# Editing a minibinder against a MEDS domain protein

The binder covered a mostly helical surface on a MEDS domain-containing protein from Steroidobacteraceae. A short strand and several nonpolar side chains lay at its center, with acidic residues on one side and arginines on the other.

Target sequence: MSNSAHIVHFFRSDEEYVRAAGYFLREGLEAHETCVAVATAEHHRQLDRYLRESGLDPDLLSAEYRYVPLQAEQMLPTFFDAQAGIDQDRFHRQFNQLVIQAASRGQPVRLFGEMVSLLAEQGRPALAIQLEELWNELSRQHSFSLFCAYKVSPFTENPRYRKLLHSIHSHVVCEGA

Starting binder, 74 residues in three helices: MTAKELLARAKELKAEIPKTHKTGTSDERMELNYLLFLLNSASQGLKEKDSPASRKELQQVNTAIEEADAIINS

Modelled complex:
Amino acid sequence: MSNSAHIVHFFRSDEEYVRAAGYFLREGLEAHETCVAVATAEHHRQLDRYLRESGLDPDLLSAEYRYVPLQAEQMLPTFFDAQAGIDQDRFHRQFNQLVIQAASRGQPVRLFGEMVSLLAEQGRPALAIQLEELWNELSRQHSFSLFCAYKVSPFTENPRYRKLLHSIHSHVVCEGA
Amino acid sequence: MTAKELLARAKELKAEIPKTHKTGTSDERMELNYLLFLLNSASQGLKEKDSPASRKELQQVNTAIEEADAIINS
Repeated sequence: MSNSAHIVHFFRSDEEYVRAAGYFLREGLEAHETCVAVATAEHHRQLDRYLRESGLDPDLLSAEYRYVPLQAEQMLPTFFDAQAGIDQDRFHRQFNQLVIQAASRGQPVRLFGEMVSLLAEQGRPALAIQLEELWNELSRQHSFSLFCAYKVSPFTENPRYRKLLHSIHSHVVCEGA
Repeated sequence: MTAKELLARAKELKAEIPKTHKTGTSDERMELNYLLFLLNSASQGLKEKDSPASRKELQQVNTAIEEADAIINS
């Protein structure tokens, strides 16, 4: 129960992003897990295409609450403000309920997210690290697999932040690097 | 958005999804998931307050959650 995987992936292109995130989501969906994807609108279009090409129907899976797409650009501001930073109480309230709802089918839960990448891309890498730690706090209270994606940037190549990211994650995927 | 506004939006989305077609469009499904996320958060916040007023509002939010769940899981 306490050993939840927390994977980080660094992508250089949308093709690398889709291959890694798409495989993570497809693997879960084919295993009948409930898969939550918090991705940008553009990446959702690409992930939908990937899933359809793999023989899955994301619209039908969403109607069955097996696939739960959520837009990262909408989700991030519900607990993050440019001036105030991250509202930790609000994060816990919101995402605790998201995981409980995702688990309601009685199947394992997978969560893919790129809100951390949005924070890093906005020049807020320390907040991206804080969000990663909040994800880990959540994973100690619930059982789910977590996959976080970052677009490669000076932040992801900075030794200080790379060390922090390695200390936070149980697995690091650098496919396509 | 308040709980009342979230409920109103969920009802609008329910009316937009074809009655004989249960999947809806990808954008409609994503918006429903977002509304459910916000409703569940509001529900938990009201439970934590645990006052007579918050318990009344909680019933309304939980009804909206049930309606959104029915659309999502049907």

Each candidate was made from, and compared with, the best design so far, called the parent. All structures and effects reported here were computed rather than measured. Edits always refer to binder residues.

## Met30Leu/Phe37Trp/Leu38Phe

Met30 lay against target His44 and Pro69 to Gln71. Phe37 nestled among target Met75, Thr78, Gln94, Phe95 and Leu98, while Leu38 grazed Thr78. The candidate ranked far lower than the parent. It could not be placed reliably, and the two bulkier side chains may have crowded the interface.

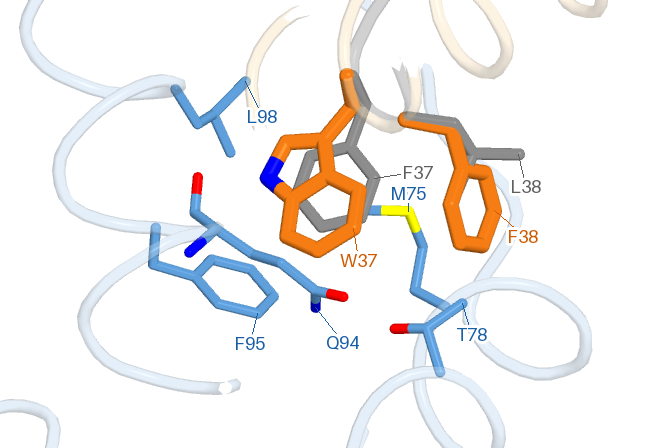
Phe37Trp and Leu38Phe overlaid on the parent's pose near target Met75, Thr78 and Phe95, with old side chains gray, new ones orange and target residues blue. The close-ups each come from a single predicted structure, whose polar contacts are dashed; the discussion ignores those that don't recur across predictions.

## Asn33Leu/Leu36Arg/Leu38Trp

Asn33 hydrogen-bonded to the backbone of target Pro69 and touched Val68 and Leu70. Leu36 met target Gln101, and Leu38 skimmed Thr78. These edits were predicted to impair binding severely. No dependable complex emerged; leucine's inability to make the side-chain hydrogen bond was one possible cause.

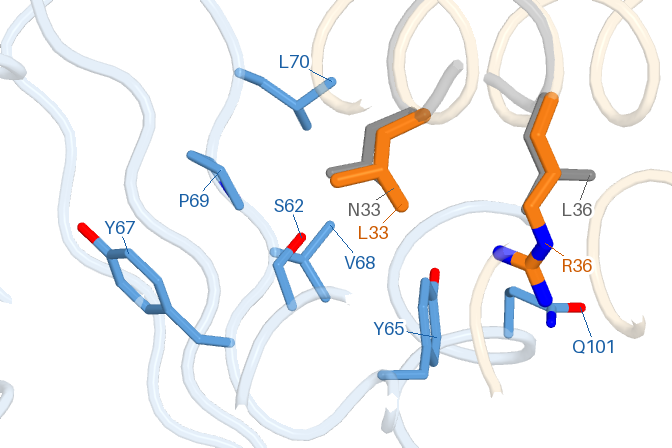
Asn33Leu and Leu36Arg overlaid on the parent's pose near target Pro69, Leu70 and Gln101.

## Met30Asn/Leu38Gln

Polar amides replaced Met30, on the target's strand, and Leu38, beside its Thr78. The pair scored far below the parent. The binder's placement became uncertain, perhaps because both positions favored nonpolar side chains.

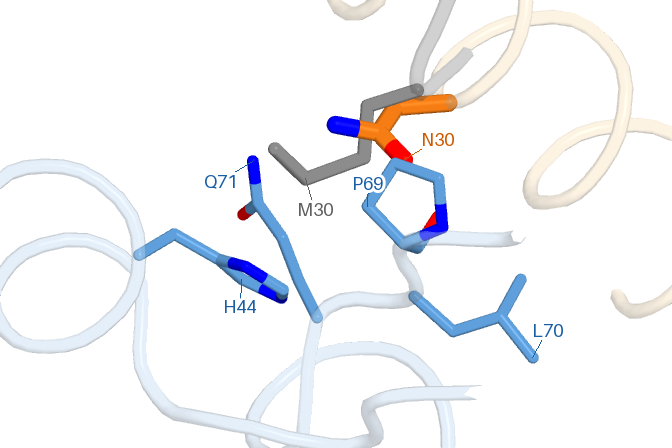
Met30Asn beside target His44, Pro69, Leu70 and Gln71.

## Phe37Met/Leu38Tyr/Ser74Tyr

Phe37 occupied the target's Met75/Phe95/Leu98 patch, Leu38 sat at its rim, and Ser74 had no lasting target contact. This candidate ranked much lower. Without a trustworthy pose, the loss could not be traced to one edit.

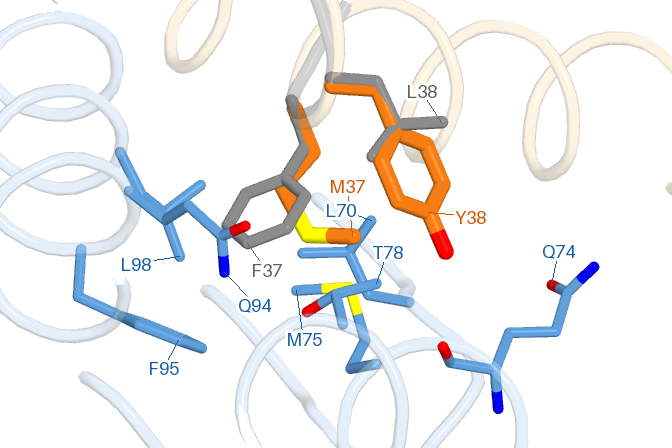
Phe37Met and Leu38Tyr overlaid on the parent's pose near target Met75, Thr78 and Leu98.

## Tyr34Phe/Asp69Thr

Tyr34 rested on target Gln74 and Met75, and Asp69, in the third helix, hydrogen-bonded to target Gln101. The edits were predicted to improve binding, making this the new parent.

Phe34 kept tyrosine's contacts and also reached target Thr78, while Thr69 gave up the hydrogen bond. Shedding the hydroxyl may have let the ring settle better, although neither edit was tested alone.

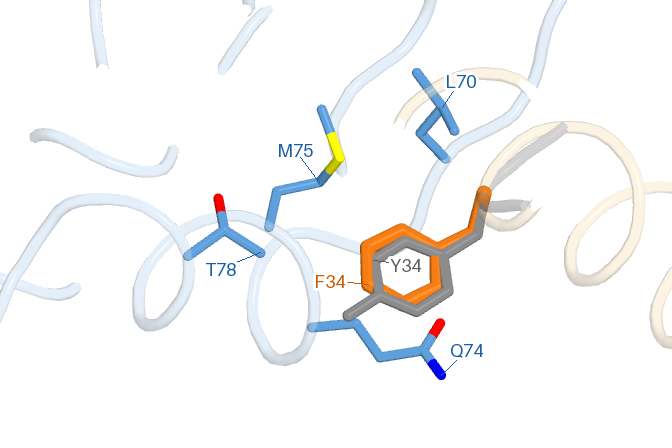
Tyr34Phe beside target Gln74, Met75 and Thr78.

## Met30Ile/Leu36Ala/Thr69Leu

Met30 spanned target His44 and the strand, Leu36 now only brushed target Gln101, and Thr69 had no steady partner. The candidate scored far above the parent and replaced it.

Ile30 touched only target Pro69 and Gln71, and neither Ala36 nor Leu69 held a target contact. Elsewhere, binder His21 settled on target Ala63 and Tyr65, Arg29 gained a hydrogen bond to the backbone of target Asp59, and Glu48 lost its salt bridge to target Arg93. The edits may have jointly reseated the binder.

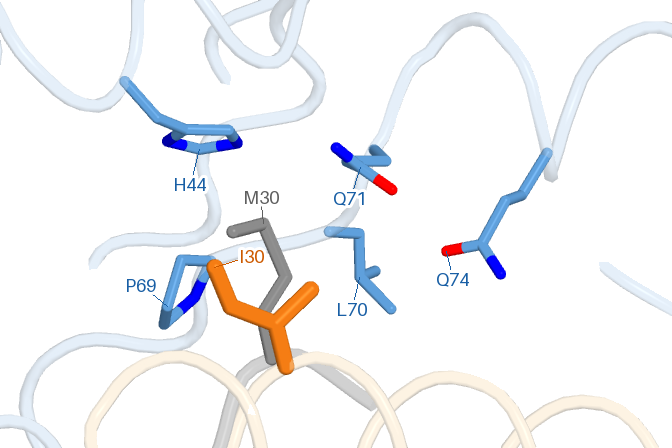
Met30Ile beside target His44, Pro69 and Gln71.

## His21Leu/Arg29Val/Leu38Ala

His21 leaned on target Ala63 and Tyr65. Arg29 formed a salt bridge with target Asp59 and hydrogen bonds to its backbone and to Ser62, while Leu38 remained near Thr78. Predicted binding was greatly impaired. No reliable pose remained, plausibly in part because valine could supply none of arginine's polar bonds.

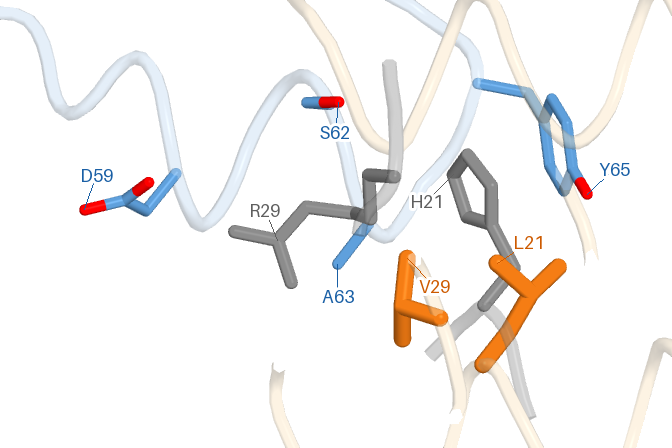
Arg29Val and His21Leu overlaid on the parent's pose near target Asp59, Ser62, Ala63 and Tyr65.

## Ser26Lys/Asn40Asp

Ser26 lightly touched target Asp48 and Asp59, and Asn40 lay on target Gln97. The candidate ranked lower than the parent.

Lys26 formed salt bridges with both aspartates but approached the like-charged target Arg52, and Asp40 shifted to target Gln101. Binder Arg29 lost its hydrogen bonds to target Asp59's backbone and Ser62, so the new ion pairs may have displaced a better arrangement.

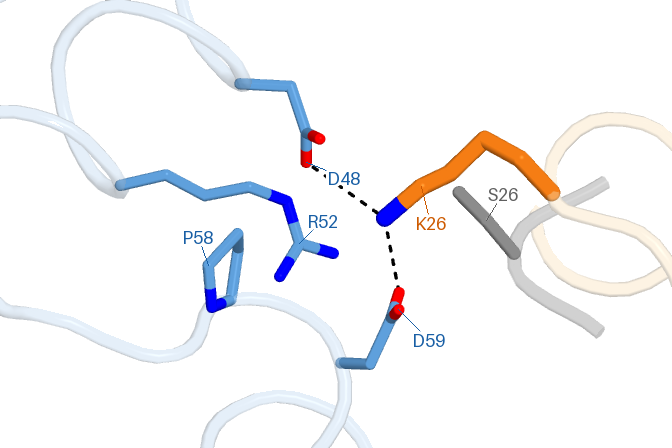
Ser26Lys among target Asp48, Arg52 and Asp59.

## Ile17Val/Lys22Arg/Leu38Phe

Ile17, Lys22 and Leu38 made only glancing contacts, with target Tyr65, Ala63 and Thr78 respectively. The result scored far below the parent, with no credible pose. Such light contacts did not explain this, but every Leu38 replacement so far had ended the same way, hinting at a structural role.

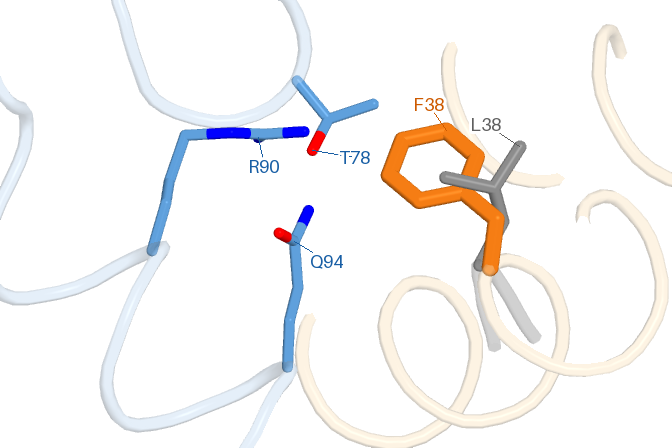
Leu38Phe near target Thr78, Arg90 and Gln94.

## Lys22Val/Glu57Ala

Lys22 grazed target Ala63, while Glu57, in the third helix, formed salt bridges with target Arg90 and Arg93. This pair was predicted to impair binding sharply.

Neither new residue held a target contact, and binder His21 and Arg29 lost some of theirs. Removing the acid that paired with the arginines was the likelier cause.

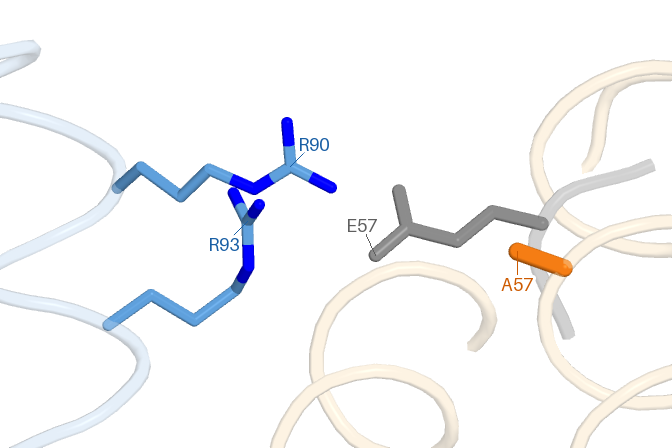
Glu57Ala facing target Arg90 and Arg93.

## Asn33Gly/Glu57Gln

Asn33 held the target's strand at Pro69, and Glu57 paired with its Arg90 and Arg93. The candidate ranked far lower.

Gly33 retained only a faint touch on target Leu70, and Gln57, similar to glutamate in size but neutral, had no steady partner. Both losses probably mattered, and glycine may also have loosened the helix.

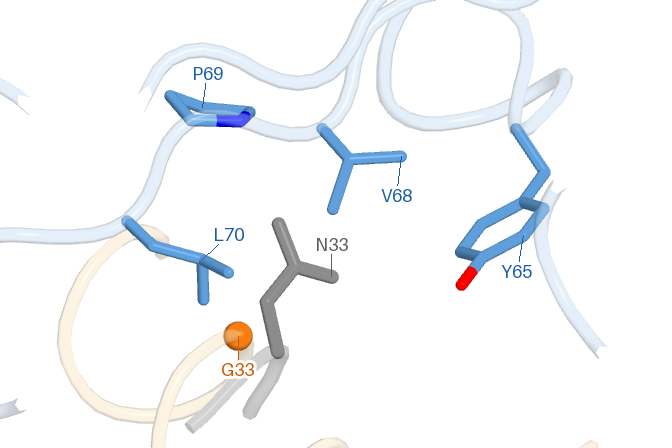
Asn33Gly beside target Val68, Pro69 and Leu70.

## Arg29Ala/Glu31Ala/Gln44Glu

Arg29 gripped target Asp59 and Ser62, Glu31 had no regular target contact, and Gln44 lay along target Arg93 and Gln97. Together the edits scored below the parent.

Ala29 merely brushed target Ser62 and Pro69, and Ala31 stayed clear. Glu44 kept glutamine's contacts without gaining a salt bridge. The loss of arginine's polar network probably accounted for the drop.

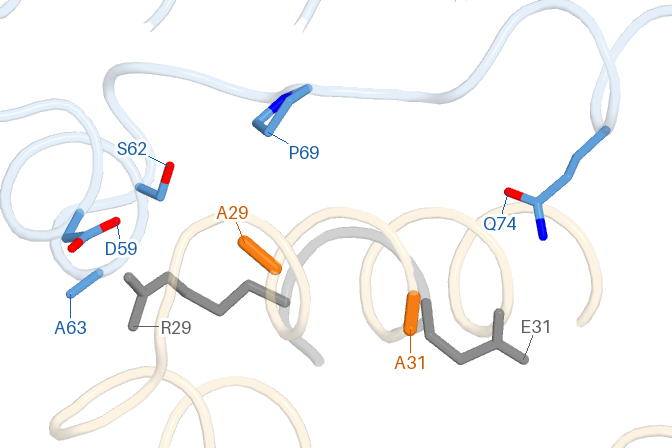
Arg29Ala and Glu31Ala near target Asp59, Ser62 and Gln74.

## Lys22Gln/Arg29Lys/Phe37Met

Lys22 skimmed target Ala63, Arg29 bonded to Asp59 and Ser62, and Phe37 touched Met75, Gln94, Phe95 and Leu98. A large impairment of binding was predicted.

Gln22 lost contact, and Lys29 kept only the salt bridge. Met37 reached target Met75 and Gln94 but neither Phe95 nor Leu98. Charge and greasiness alone apparently could not replace arginine's hydrogen bonds and the broad aromatic ring.

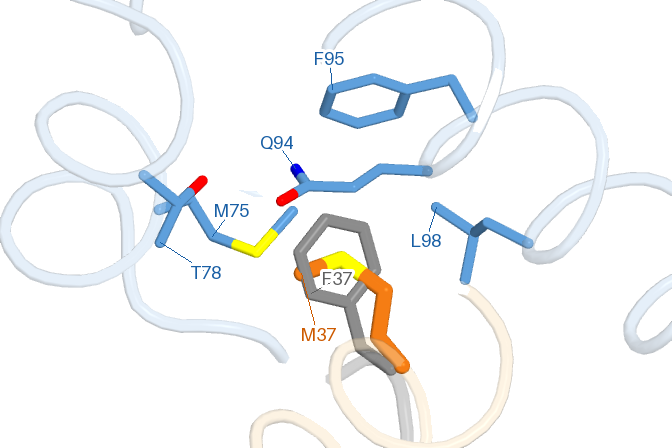
Phe37Met among target Met75, Gln94, Phe95 and Leu98.

## Ile17Val/Gly45Asp/Glu57Thr

Ile17 and Gly45 just reached target Tyr65 and Arg93 respectively, while Glu57 bridged Arg90 and Arg93. The candidate scored well below the parent, a large drop.

Val17 stayed marginal. Asp45 formed a salt bridge with target Arg90, but Thr57 made none. Binder Ser41 lost its hydrogen bonds to target Arg93, and Phe37 left target Leu98. The relocated acid seemingly could not stand in for Glu57.

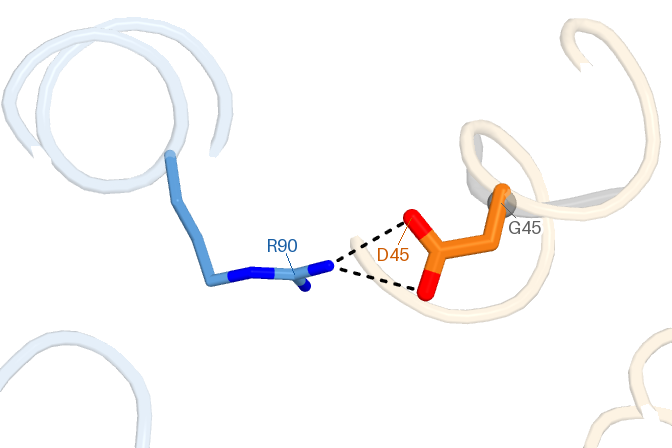
Gly45Asp beside target Arg90, with the parent overlaid on the new pose.

## Glu31Asn/Gln44Arg/Glu57Asp

Glu31 lacked a steady partner, Gln44 lay on target Arg93 and Gln97, and Glu57 paired with target Arg90 and Arg93. This candidate ranked far lower. Its pose was unreliable: target Arg93 may have repelled Arg44, and Asp57 may have been too short.

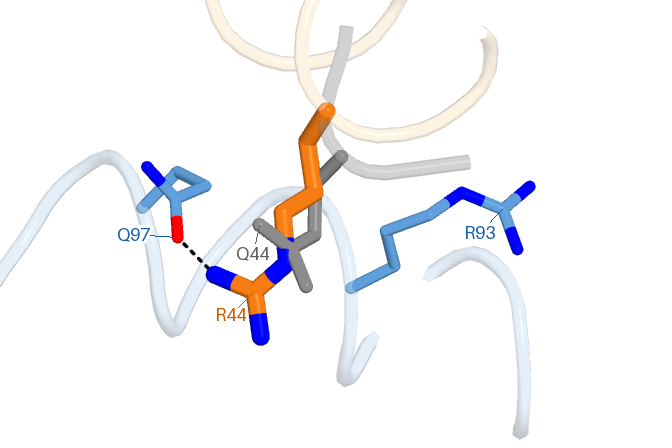
Gln44Arg near target Arg93 and Gln97.

## What the target wants from a binder

The best design carried Met30Ile/Tyr34Phe/Leu36Ala/Asp69Leu and ranked far higher than the start, with a confidently predicted interface.

Final sequence: MTAKELLARAKELKAEIPKTHKTGTSDERIELNFLAFLLNSASQGLKEKDSPASRKELQQVNTAIEEALAIINS

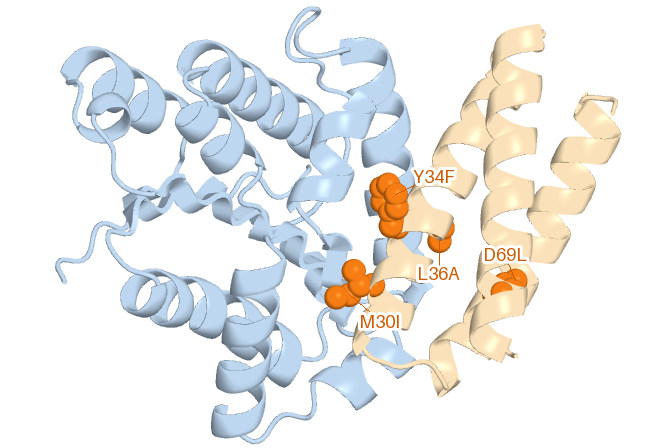
The final complex, with the target pale blue, the binder pale orange and side chains that differ from the start as orange spheres.

Because edits always came in groups, preferences at single positions remained inferences. At the center, the predictions favored nonpolar side chains on the second helix: Ile30 against the target's strand, Phe34 on target Met75 and Thr78, and Phe37 reaching target Phe95 and Leu98. Binder Asn33 added a hydrogen bond to the strand's backbone.

On the flanks, they favored long charged side chains: Arg29 for target Asp59 and Ser62, and Glu57 for target Arg90 and Arg93. Binder His21 covered target Ala63 and Tyr65, while the neutral, polar Asn40, Ser41 and Gln44 lined the target helix bearing Arg93 and Gln97.

The predictions argued against shortening or neutralizing Arg29 or Glu57, replacing Asn33 or Phe37, and placing positive charge beside the target's arginines. They also favored keeping Leu38, since every candidate that changed it lost a reliable pose, despite how little it touched the target.